A tyrosine on one strand of our target offers a binder two things at once: an aromatic ring to lean on and a backbone to hydrogen-bond with. The target is a single-stranded DNA-binding protein from Chloroflexota, and the binder is an antibody Fv. Every structure and every effect on binding was computed with a model, and none was measured.

Here is the target: MVSLNKLMLIGNVGTDPDMRYTPNGKAVTTFRLAVTRRFNGPDGEKQDDTEWFTAVTWNALAEQCSQWLTKGRRVFVEGRIKSNSWTGADGVTRFSNEIIASRVLFLDRGENQSNGGERQPVAAQASPDSQESSPSQGSEEDLPW

And here is the starting antibody: VH: QVQLQESGPGLVKPSETLSLTCTVSGFDIGWGYWHWVRQAPGKGLEWLGVIDYYGETYYNTPFTSRLTISVDTSKNQFSLKLSSVTAADTAVYYCARDYLQYFSHWGQGTLVTVSS VL: EIVLTQSPDFQSVTPKEKVTITCRASQSVKNYLHWYQQKPDQSPKLLIKHASTLESGIPSRFSGSGSGTDFTLTINSLEAEDAATYYCQQGFWGKATFGQGTKLEIK

Numbering runs sequentially along each chain. H: marks the heavy chain, L: the light chain, and target residues have no prefix. At the start, the light chain gathered around that tyrosine, Y21. CDR-H3 lay along D16 to R20, with a salt bridge from H:D98 to R20, while CDR-H2 reached N84 and E98 and the heavy framework rested on W86. Each mutant was compared with the baseline, the best design up to that point.

Let's begin with H:S104→T + L:F92→Q, which ranked lower. H:S104, in CDR-H3, had no lasting contact, whereas L:F92, in CDR-L3, lay against Y21 and paired with its backbone. The mutant could not be placed with confidence. Losing a hydrophobic partner for Y21 seems the likelier cause, though the changes were not separated.

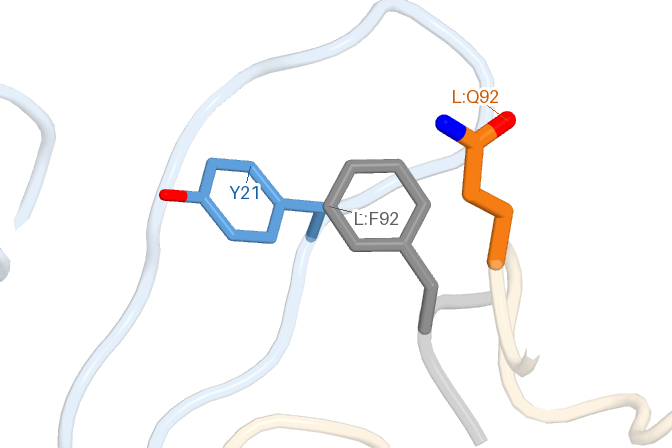
L:F92→Q beside Y21, with the old side chain in gray, the new one in orange and the target in blue. Only one of the repeated predictions is pictured each time, with dashes for its possible hydrogen bonds; only those that persist from model to model count as bonds in the text.

H:Q101→T, in CDR-H3, was also less likely to bind, by the model. The glutamine had rested on R20 and hydrogen-bonded to the M19 backbone. Threonine is shorter and branched, so it may have lacked the reach, but there was no reliable pose to check.

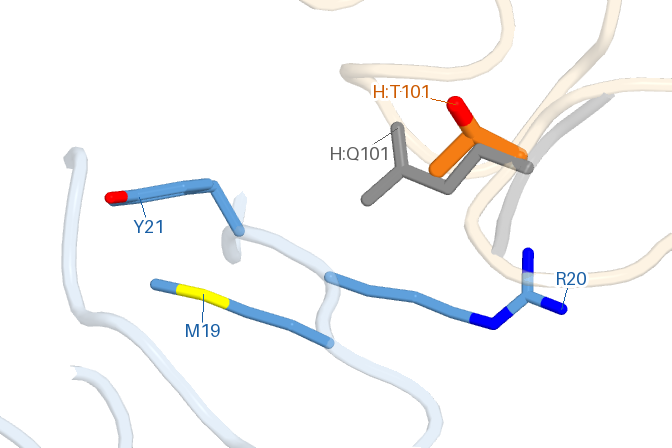
H:Q101→T laid onto the earlier pose, near M19, R20 and Y21.

With H:Y54→N, in CDR-H2, the design ranked far higher and became the baseline. The tyrosine had packed against N84 and E98, hydrogen-bonding to the latter. Asparagine kept a bond to E98, added one to S96, and bonded to W86 through its own backbone. A compact amide apparently suited this polar patch better than a large ring. The pose shifted too: H:Y99 gained a bond to the P17 backbone, H:L100 met M19, and H:Q101 gave up its bond to M19.

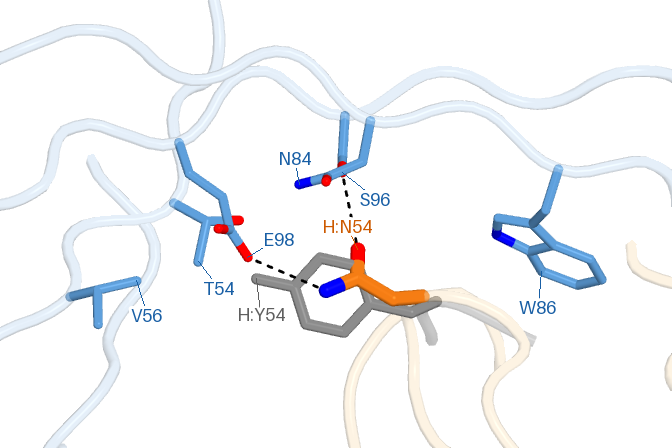
H:Y54→N among N84, W86, S96 and E98.

The pair H:Y33→E + L:G94→W ranked far lower. H:Y33, in CDR-H1, had covered D18 and R20, while L:G94, in CDR-L3, only grazed Y21. Glutamate might have been repelled by D18, and tryptophan might have crowded its loop. With two changes and no trustworthy pose, we cannot choose between them.

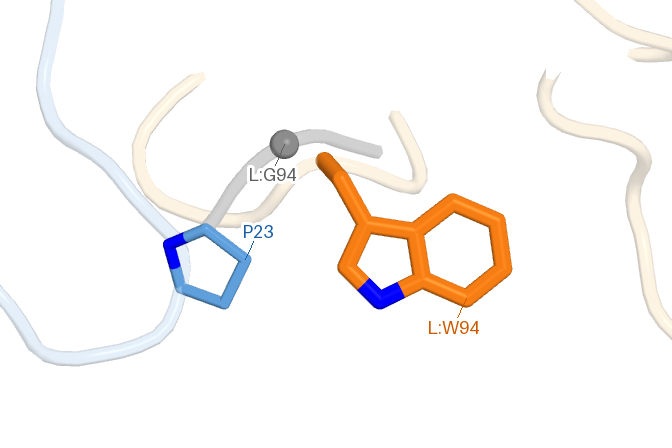
L:G94→W overlaid on the earlier pose, beside P23.

H:G55→T left the antibody far less likely to bind, by the model. This CDR-H2 glycine had merely brushed W86. Threonine packed against it, and new contacts appeared at A89 and Y21, but neighbouring H:N54 lost its backbone bond to W86. Glycine may have allowed a loop shape that mattered more than the added packing.

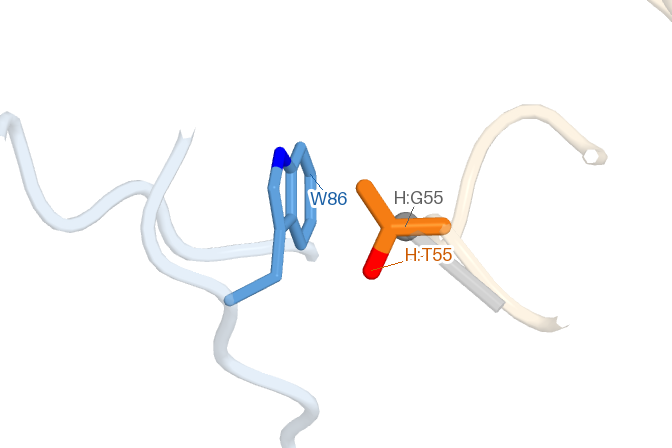
H:G55→T next to W86.

The model put H:Q101→E + L:K30→I far below the baseline. H:Q101 had by now been bonding to the Y21 backbone. Glutamate stayed against R20 but lost that bond, perhaps because a carboxylate cannot donate a hydrogen bond as an amide can. In CDR-L1, isoleucine touched Y21 as lysine had. Both changes also made the binder more negative, plausibly a drawback near D16 and D18.

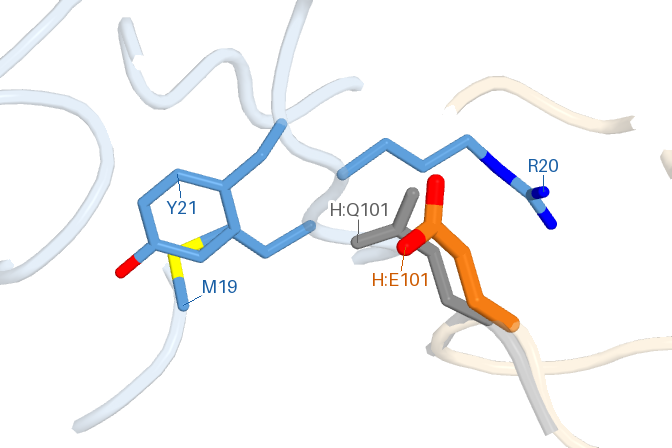
H:Q101→E alongside M19, R20 and Y21.

H:Y99→Q + L:F92→Y ranked far lower as well. H:Y99, in CDR-H3, had lain on D18 and bonded to the P17 backbone, and L:F92 had leaned on Y21. Glutamine may not have matched the tyrosine's reach, or the new light-chain hydroxyl may have fitted poorly. The pose was too uncertain to tell.

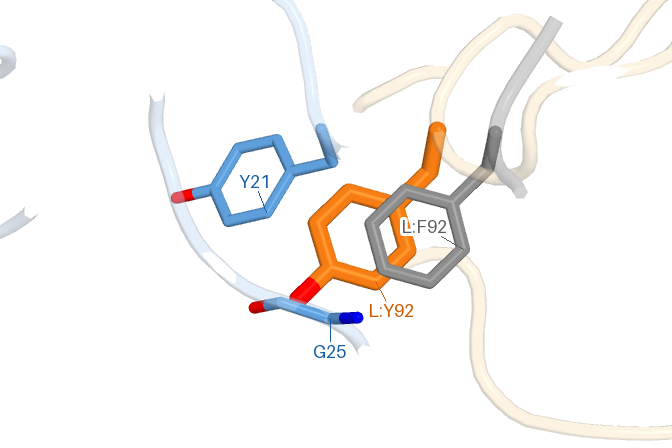
L:F92→Y superimposed on the earlier pose, with Y21 and G25.

Two adjacent changes in CDR-L3, L:F92→M + L:W93→L, left the ranking about level, and the baseline stayed. Methionine took over the packing on Y21. The tryptophan had rested on P23 and N24, whereas leucine only skimmed that region. Neither aromatic ring, it seems, was indispensable.

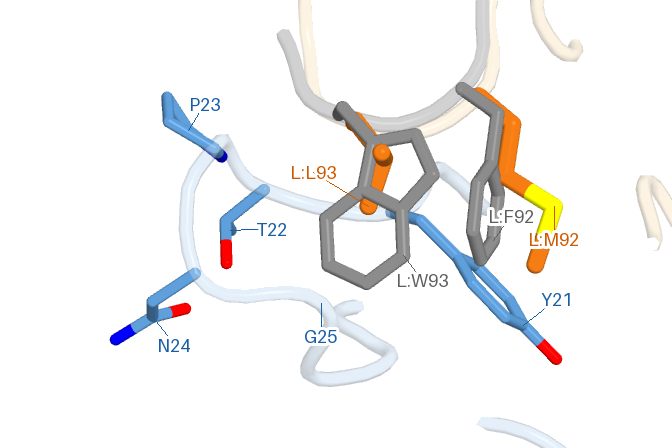
L:F92→M + L:W93→L facing the stretch from Y21 to G25.

L:W93→G made binding far more likely, by the model, and was carried forward. The packing on P23 and N24 disappeared, the pose moved, and glycine formed a backbone-to-backbone hydrogen bond with Y21. L:Y32, in CDR-L1, now lay on M19 and bonded to its backbone, and L:F92 reached G25. Removing the side chain probably let the light chain settle closer along the strand.

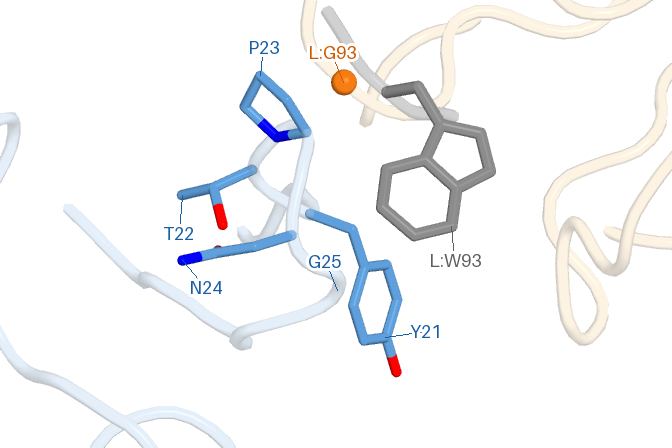
L:W93→G with Y21, T22, P23, N24 and G25.

At the same position, L:G93→L lowered the ranking. Leucine made only glancing contacts, the bond to Y21 was lost, and the pose shifted, undoing the gains of L:Y32 and L:F92. That supported the idea that bulk here hindered a close approach.

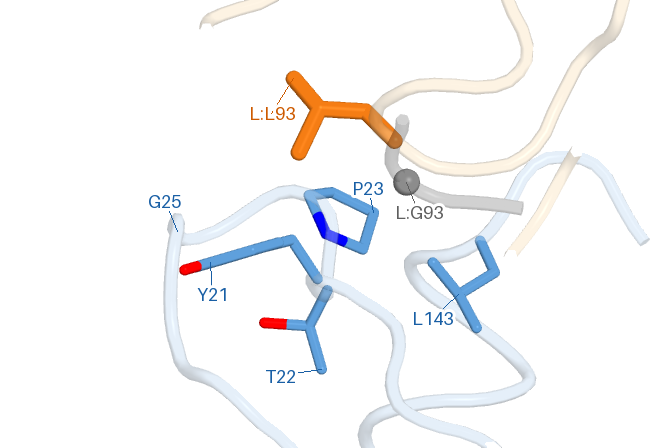
L:G93→L near Y21, T22, P23 and G25.

Back in CDR-H3, H:L100→F came out lower than the baseline. Leucine had packed against both D18 and M19. Phenylalanine kept the bond from its backbone to D18, but packed only against M19. The rigid ring may have been an awkward fit beside the aspartate.

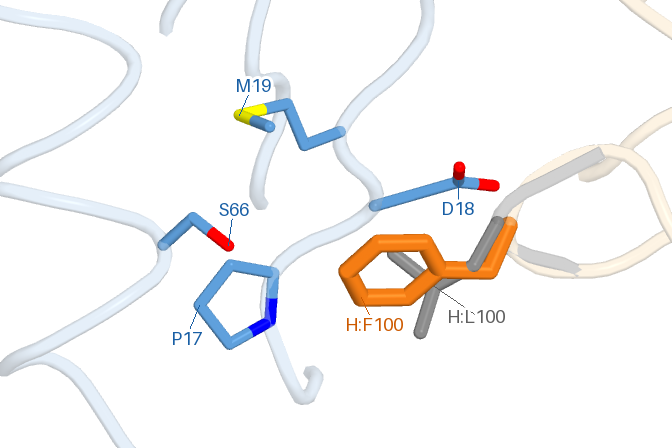
H:L100→F among P17, D18, M19 and S66.

H:G30→A, in CDR-H1, made no appreciable difference to the ranking and was not kept. A faint touch on R94 gave way to an equally faint one on R32, as one might expect at the rim of an interface.

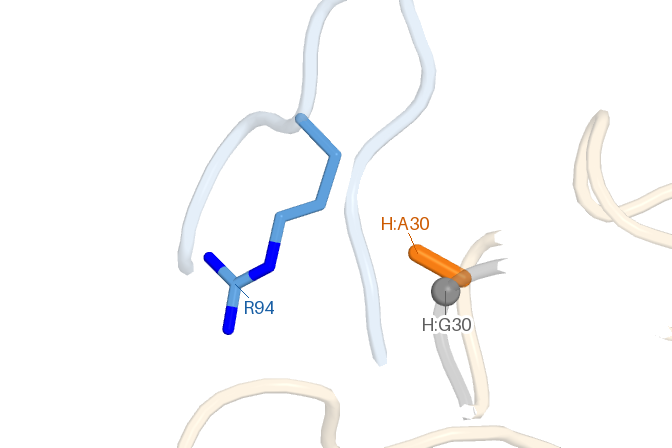
H:G30→A in the vicinity of R94.

By the model, the H:Y99→F mutant was less likely to bind. The ring still lay on D18 and also met D16, but without the hydroxyl, the bond to the P17 backbone was gone. Packing of H:D72 on D90 and of L:Y32 on M19 was lost as well. This single change suggested that the hydroxyl contributed something the ring could not replace.

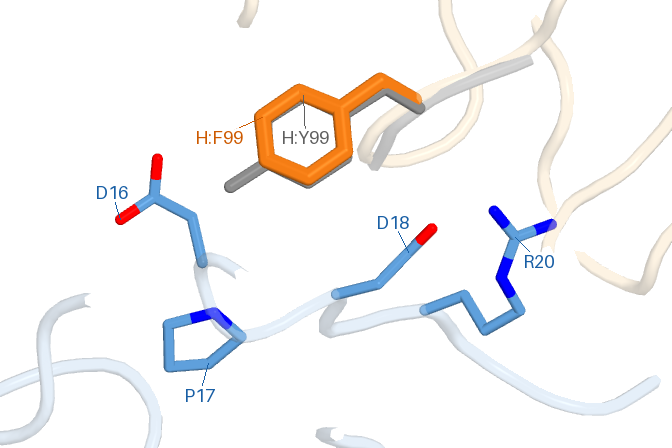
H:Y99→F beside D16, P17, D18 and R20.

Combining H:Y33→V + H:L100→S gave a lower rank. Valine still touched R20, and serine kept the backbone bond to D18 while trading leucine's packing for a bond to the M19 backbone. The pose moved, adding contacts at R32 and P17 but breaking the bonds from H:Y53 to E98 and from H:N54 to S96. The cost may therefore have fallen on CDR-H2, through either change.

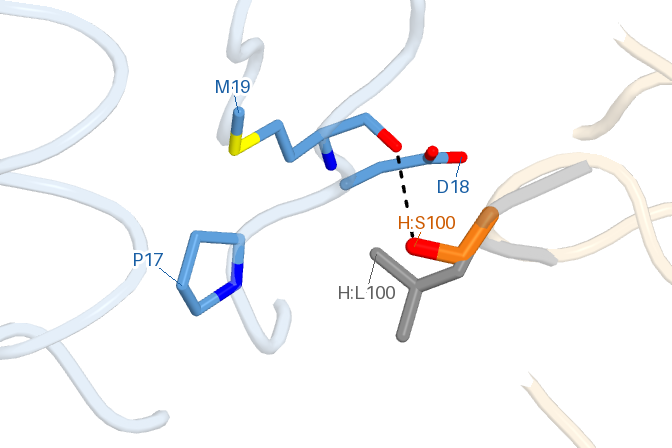
H:L100→S next to P17, D18 and M19.

H:L100→Q + L:F92→I ranked higher, and both changes were kept. Glutamine retained the backbone bond and packing at D18 but left M19. Isoleucine stayed on Y21 but left G25, and H:Y99 gained packing on P17. A polar amide may have been a better neighbour for aspartate, but these contacts did not clearly explain the gain, and neither change was tested alone.

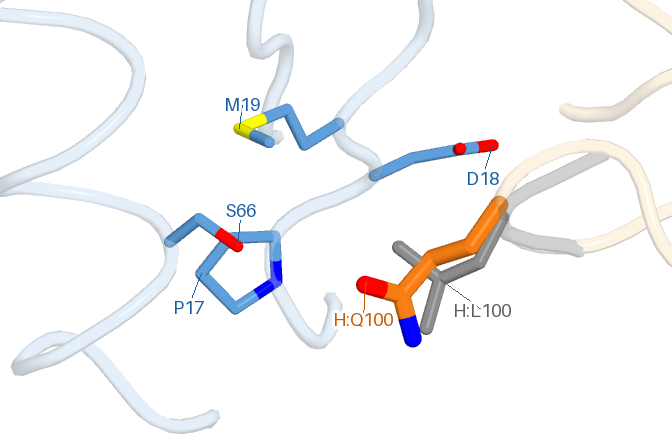
H:L100→Q with P17, D18, M19 and S66.

That mutant was the best of the series. It carried H:Y54→N + H:L100→Q + L:F92→I + L:W93→G, ranked far higher than the start, and had a confidently predicted interface.

Here is its sequence: VH: QVQLQESGPGLVKPSETLSLTCTVSGFDIGWGYWHWVRQAPGKGLEWLGVIDYNGETYYNTPFTSRLTISVDTSKNQFSLKLSSVTAADTAVYYCARDYQQYFSHWGQGTLVTVSS VL: EIVLTQSPDFQSVTPKEKVTITCRASQSVKNYLHWYQQKPDQSPKLLIKHASTLESGIPSRFSGSGSGTDFTLTINSLEAEDAATYYCQQGIGGKATFGQGTKLEIK

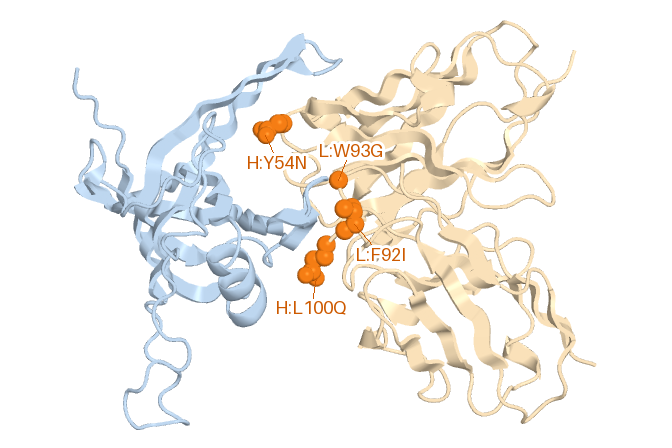
The whole final complex, with the target in pale blue, the binder in pale orange and the side chains that differ from the start as orange spheres.

So what did this target want? The predictions favored hydrogen bonds to its backbone from P17 to Y21, supplied by tyrosines at H:99 and L:32, glutamine at H:101 and glycine at L:93. Around those bonds, H:D98 and H:Y33 held R20, and a hydrophobic side chain at L:92, not necessarily aromatic, met Y21. At H:100, leucine or glutamine sat against D18, the latter tested only alongside L:I92. On the other patch, the predictions favored a small amide at H:54 for S96 and E98, with glycine at H:55 beside W86.

They argued against bulk at L:93, a large ring at H:54 or H:100, threonine at H:55, removing the hydroxyl of H:Y99, and shortening H:Q101 or, less certainly, making it acidic. In these models, leaving room for well-placed hydrogen bonds often counted for more than a bigger side chain.